# A minibinder against a Butyrivibrio sporulation protein

Target, a sporulation protein from Butyrivibrio or possibly one domain of it: MKEFSPIITIHGNKELYIENFKKIYELRNELVKIMTDESIVNIKGNNLYVEYMNDSDIKIIGNLSEVKLSEV

Starting binder, 78 residues: MYTLEIKENDADEPNTLRVEADDDGELVVIDDDGNPLAGFVEIFSDDDGRLHLAVRDADGEITDYDAQTATFRLTAEN

A model of the two together, with the target as the first chain:
């Protein structure tokens, strides 16, 4: 049985990249919530938007102000 | 359980911590035996809009990393 662990990378004040996400719960300029198998990634900021996305990976760009993980 | 890697741009290797999210979404630092170290990690922006990762230990000592000069990576472990 093969599982792909989510990986969250934060770089440069403005970039947050998630590998192996499952679903976007919220996508607002000030709030992004991304579901993974292990947690919900809660991203607060301003001018947040998706720069890149494919079936398993998503990159959020904007002014990041807080990143927290909550239970699925 | 997550592995948190803090890679400063000038460093050869990252600093590595084990962390777990608590009920409030805060990252609690976990030792090698799986016990909490009474420390925690926060990812937040300061008044100038600069994103930081701060590690606070049980004694109240804070090690602060600036996202402009470091990369933070959380890898979930099953």
């Amino acid at each position: 049985m093969k599982e792909f662990s989510p990986i969250i990378t934060i770089h440069g004040n403005k970039e947050l990249y998630i590998e192996n996400f499952k679903k976007i719960y919220e996508l607002r300029n000030e709030l992004v919530k991304i579901m993974t198998d292990e947690s919900i990634v809660n991203i607060k900021g301003n001018n947040l938007y998706v720069e890149y996305m494919n079936d398993s990976d998503i990159k959020i760009i904007g002014n990041l102000s807080e990143v927290k993980l909550s239970e699925v | 359980m997550y592995t948190l890697e803090i890679k400063e741009n000038d460093a050869d290797e990252p600093n590595t911590l084990r962390v777990e999210a608590d009920d409030d979404g805060e990252l609690v630092v976990i030792d090698d035996d799986g016990n909490p170290l009474a420390g925690f990690v926060e990812i937040f922006s300061d008044d100038d809009g600069r994103l930081h990762l701060a590690v606070r230990d049980a004694d109240g000592e804070i090690t602060d990393y600036d996202a402009q000069t470091a990369t933070f990576r959380l890898t979930a472990e099953n």

The site consists mainly of two target strands, I7 to H11 and L64 to S70, and neighboring loops. Binder strand 7 pairs with the first, with backbone hydrogen bonds from F72 and L74 to target I10 and I8. Binder strand 4 joins the second through a backbone bond from S45 to target S65. Hydrophobic side chains meet alongside these pairings, and binder Y2, A21 and L27 gather around target L69.

All structures and effects on binding described here are computed rather than measured. Each candidate carries replacements in the binder and is compared with the reference, the best design so far, beginning with the starting sequence.

## 1. A76→K/N78→D

At the end of strand 7, A76 makes backbone hydrogen bonds to target S5 and P6 and rests against target P6 and E38. Terminal N78 only grazes target S5 and E38. Next to the reference, this candidate is predicted to bind far worse. It has no reliable placement on the target. Lysine may be too long for the space alanine fills, despite the nearby glutamate, but the two replacements cannot be separated.

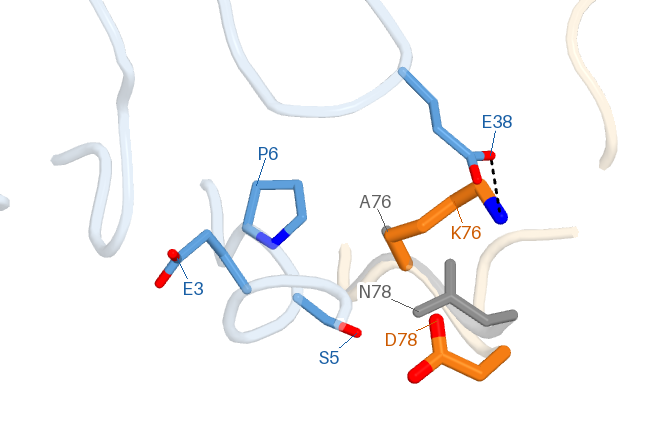
A76→K/N78→D near target E3, S5, P6 and E38, with old side chains gray, new ones orange and target residues blue. Each close-up shows one of several predicted models, with close polar atoms joined by dashes; a bond that most other predictions lack is treated as absent in the text.

## 2. A21→E/F44→R/N78→D

A21, on strand 2, lies against target L69. F44, on strand 4, just brushes target S65, as N78 does target S5 and E38. The computed verdict is greatly reduced binding, and the complex is too uncertain to show new contacts. A carboxylate beside the target's leucine is a plausible cause, although N78→D is common to both losses so far.

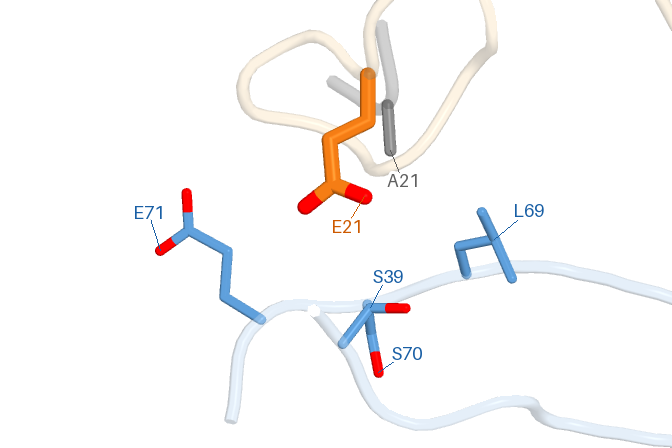
A21→E with target S39, L69, S70 and E71.

## 3. R73→S

R73, on strand 7, lays its side chain against target I7. Against the reference, R73→S likely loses on predicted binding. Serine makes only glancing contact with target I7, I8 and T9. Arginine has a hydrocarbon stem beneath its charged tip, and the loss probably reflects the cover that stem gives the isoleucine.

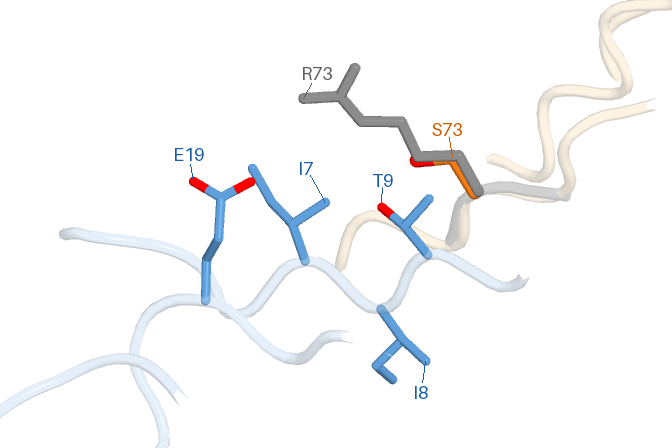
R73→S with target I7, I8, T9 and E19.

## 4. A67→D

A67 sits in a loop and shares a backbone hydrogen bond with target G12. What is modeled here is A67→D, and it appears to impair binding severely. No dependable arrangement of the two chains emerges. Where backbones approach this closely, aspartate may crowd the contact or lose water without gaining a partner for its charge.

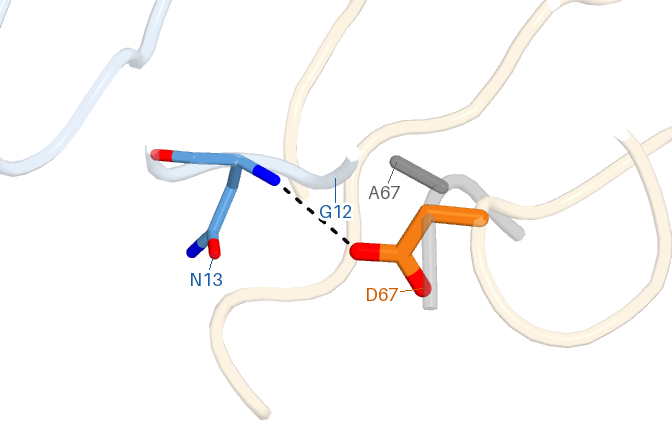
A67→D with target G12 and N13.

## 5. I43→R/N78→G

I43, on strand 4, touches target I10 and V67 and so spans both strands of the site, while N78 lies at the fringe. When this pair is introduced, the predicted complex is far weaker, and its geometry is unresolved. The likelier cause is a long, charged side chain in a hydrophobic seat, though the glycine is not tested separately.

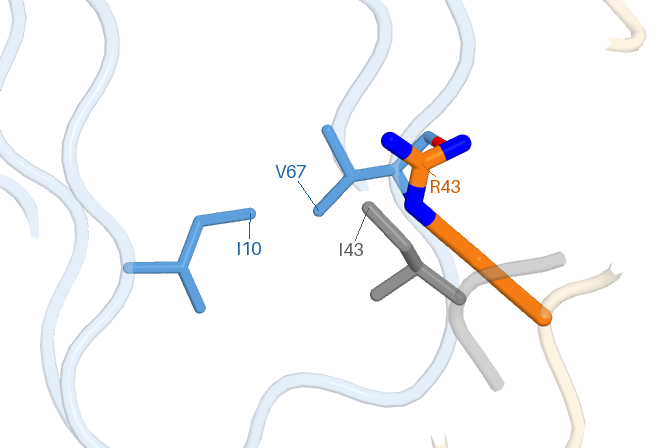
I43→R with target I10 and V67.

## 6. Y2→F/E26→G/A67→V

The binder is changed at three contacts. Y2, on strand 1, hydrogen-bonds to target S39 and leans on target L69; E26, on strand 3, forms a salt bridge with target K68; and A67 bonds to the backbone of target G12. What follows for predicted binding is severe impairment, with no trustworthy bound structure. Phenylalanine lacks the hydroxyl, glycine lacks the charge, and valine adds a branch near a backbone contact. Any of these could contribute.

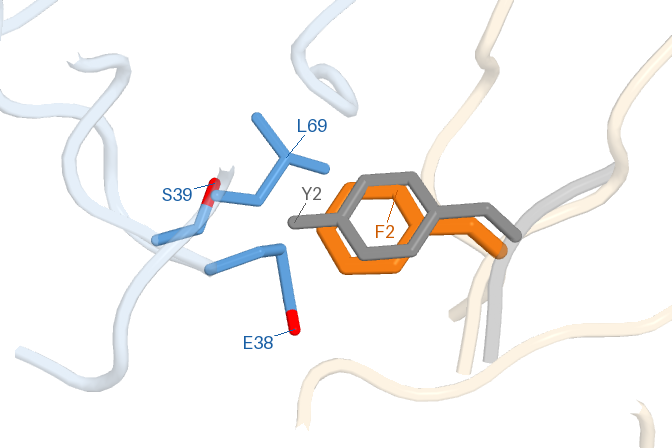
Y2→F with target E38, S39 and L69.

## 7. L51→M/A76→D

L51, on strand 5, nestles among target N13, L64 and S65, and A76 adjoins target P6 and E38. Next to the reference, this candidate is expected to bind far worse. Its contacts cannot be assigned. Aspartate could be repelled by target E38, and flexible methionine may fill the leucine's space less well.

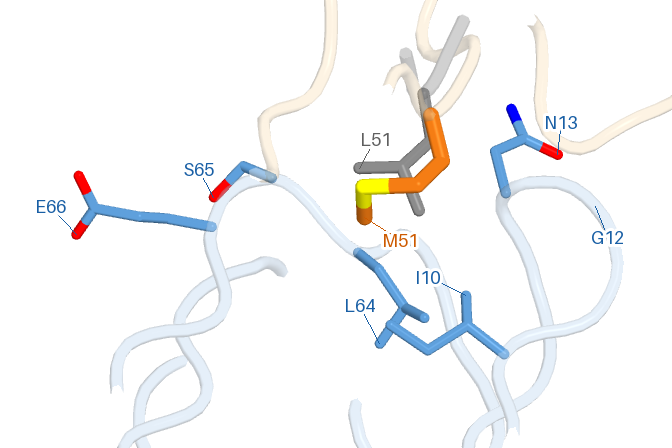
L51→M with target I10, G12, N13, L64, S65 and E66.

## 8. Q68→R/L74→I

Loop residue Q68 lightly touches target N13. L74 meets target I8 through both a backbone hydrogen bond and its side chain. The computed verdict is improved binding, and this candidate becomes the reference.

R68 only skims target G12 and N13. I74 keeps the backbone bond, though its side chain shows no clear packing in this model. These contacts do not explain the gain, and neither replacement can be credited alone.

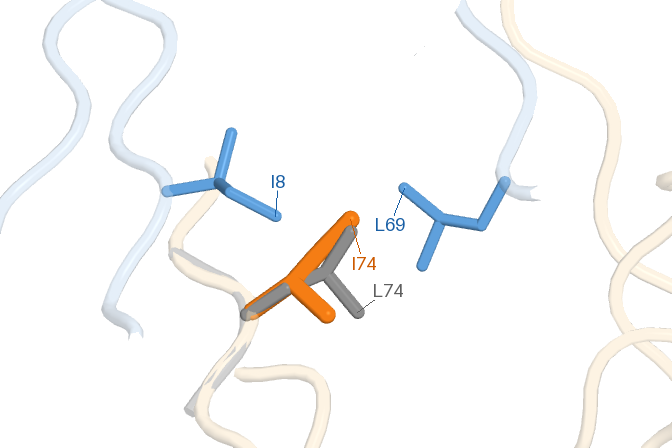
L74→I with target I8 and L69.

## 9. L51→G

This replacement removes the side chain that lies among target N13, L64 and S65. Against the reference, L51→G likely loses heavily on predicted binding. The binder can no longer be placed with assurance. Because the change is isolated, it points to the leucine as important, presumably for its packing, although glycine may also loosen strand 5.

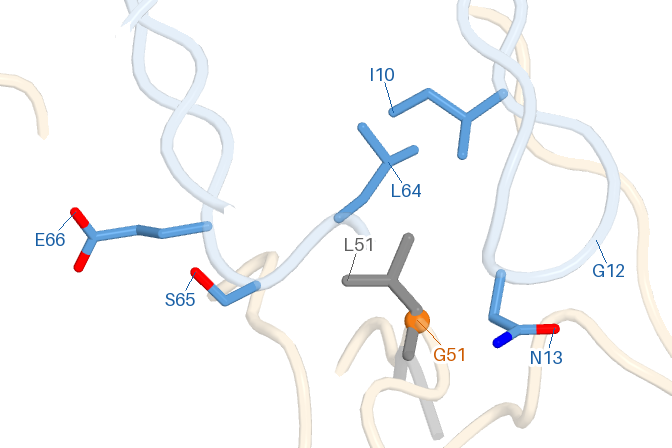
L51→G, laid onto the earlier design's pose, with target I10, G12, N13, L64, S65 and E66.

## 10. I43→L/A76→K

I43 bridges target I10 and V67, and A76 fits against target P6 and E38. The modeled pair appears to impair binding greatly, leaving no well-defined complex. Every candidate that replaces A76 with a larger, charged residue has fared badly, which suggests a tight space. Each carries a second change, however, and here leucine's different branching may matter too.

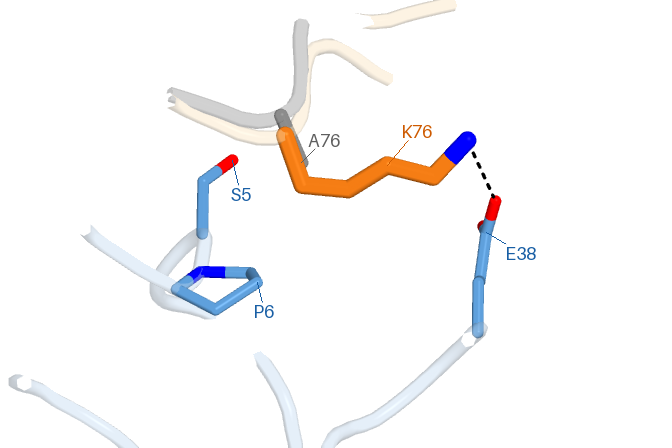
A76→K with target S5, P6 and E38.

## 11. F44→K

F44 lies between two interface residues of strand 4 but itself makes only marginal contact with target S65. When F44→K is introduced, the predicted complex is tighter, and the replacement is carried forward.

K44 lies against target E66. A flexible, positive side chain probably suits this acidic neighbor better than an aromatic ring does, although the modeled contact is packing rather than a defined salt bridge.

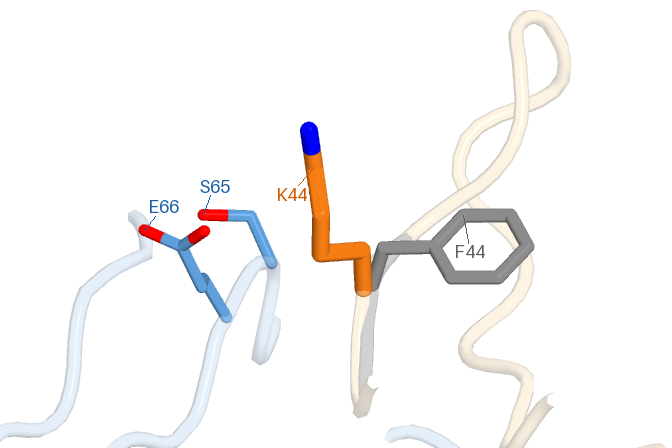
F44→K with target S65 and E66.

## 12. A21→V/N78→L

The binder is changed at A21, which touches target L69, and at N78, which scarcely reaches target S5 and E38. What follows for predicted binding is essentially no net effect, so the reference stands. V21 contacts target L69 and S70, and L78 settles on target E3, F4 and S5. These added contacts may be too peripheral to help, or the two effects may offset each other.

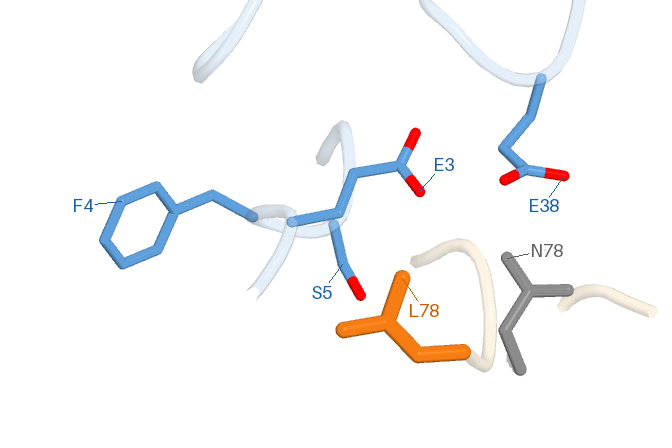
N78→L with target E3, F4, S5 and E38.

## 13. I30→V/I74→L

I30, on strand 3, has no consistent contact with the target. In the current reference, I74 both bonds to the backbone of target I8 and rests against that residue. Next to the reference, this candidate is predicted to bind about equally well, and it is not retained. V30 stays out of the interface, and L74 makes the same contacts as I74. Position 74 seems to accept either isomer.

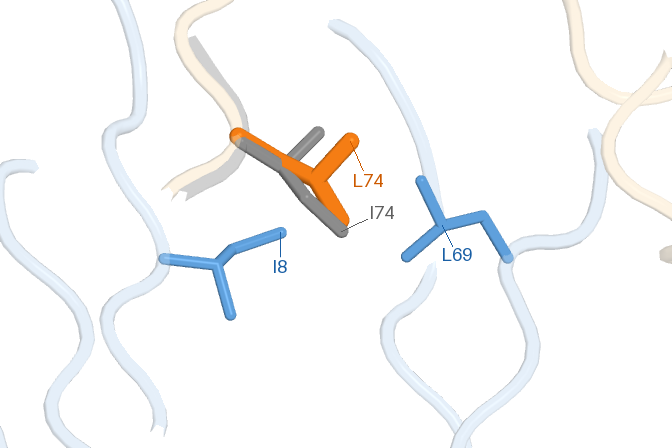
I74→L with target I8 and L69.

## 14. I43→V/K44→H/T75→V

I43 touches target I10 and V67 and, in this reference, also shares a backbone hydrogen bond with the latter. K44 lies on target E66, while T75, on strand 7, grazes target P6 and I7. The computed verdict is sharply reduced binding, without a credible docked arrangement. Valine at 43 may leave a gap, and mostly neutral histidine may suit the glutamate less well than lysine. The share due to T75→V is unknown.

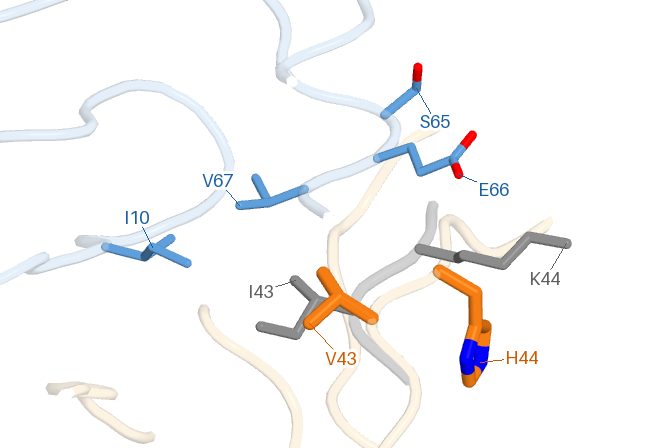
I43→V/K44→H with target I10, S65, E66 and V67.

## 15. I43→L/K44→V

These strand 4 neighbors together cover target I10, E66 and V67. Against the reference, the pair likely loses by a wide margin on predicted binding. The model is too uncertain to reveal new contacts. Valine gives up lysine's reach and charge, while leucine keeps isoleucine's size but changes its shape. All candidates that alter I43 fare badly, which hints that hydrophobicity alone is insufficient there, though none isolates the position.

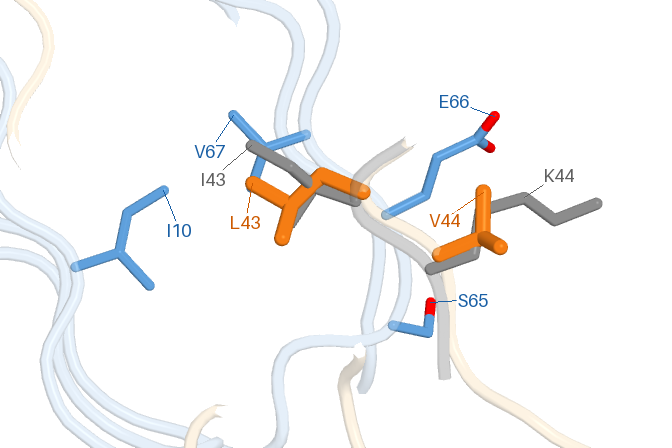
I43→L/K44→V with target I10, S65, E66 and V67.

## 16. A21→V/V29→L/I74→L

A21 touches target L69, V29 on strand 3 makes no lasting target contact, and I74 pairs with and rests on target I8. Modeled together, these replacements appear to enhance binding, and the candidate becomes the reference.

V21 reaches target S70 as well as L69, L74 preserves the contacts with target I8, and L29 remains outside the interface. A21→V and I74→L each appeared earlier in a tie, so V29→L may help by adjusting the binder's own packing. It is never tested alone, and the gain may require the combination.

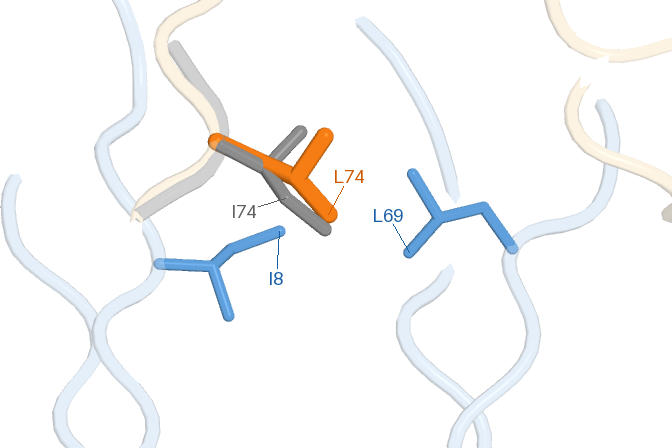
I74→L beside target I8 and L69.

## The resulting design

Candidate 16 is the best overall: MYTLEIKENDADEPNTLRVEVDDDGELVLIDDDGNPLAGFVEIKSDDDGRLHLAVRDADGEITDYDARTATFRLTAEN

It carries A21→V/V29→L/F44→K/Q68→R, with position 74 back at leucine. Its interface is modeled with confidence, and it is predicted to bind far better than the starting design.

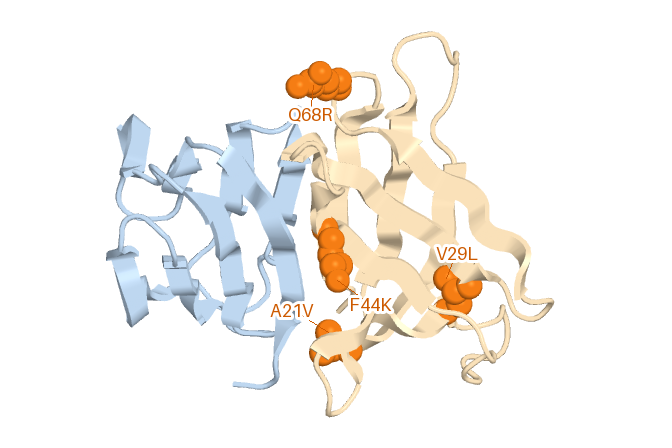
The whole final complex, with the target pale blue, the binder pale orange and side chains that differ from the start as orange spheres.

## What this target wants from a binder

The predictions favor backbone pairing along both target strands, through binder F72, L74 and A76 on one side and I43 and S45 on the other, supported by closely fitted hydrophobic side chains. Single replacements give the firmest preferences in the binder: leucine over glycine at 51, against target N13, L64 and S65; alanine over aspartate at 67, beside target G12; long arginine over serine at 73, across target I7; and lysine over phenylalanine at 44, next to target E66.

Combined replacements suggest, less firmly, keeping isoleucine at 43 against target I10 and V67, and alanine at 76 against target P6 and E38. Leucine or isoleucine serves at 74, and a small hydrophobic residue at 21 joins binder Y2 and L27 around target L69. Binder L29 and R68 accompany predicted gains, but their separate roles are unknown.

The predictions argue against placing charge in the snug or hydrophobic positions 21, 43, 67 and 76, and against cutting back the side chains at 51 and 73. Extra contact at the binder's C terminus brings no evident computed benefit.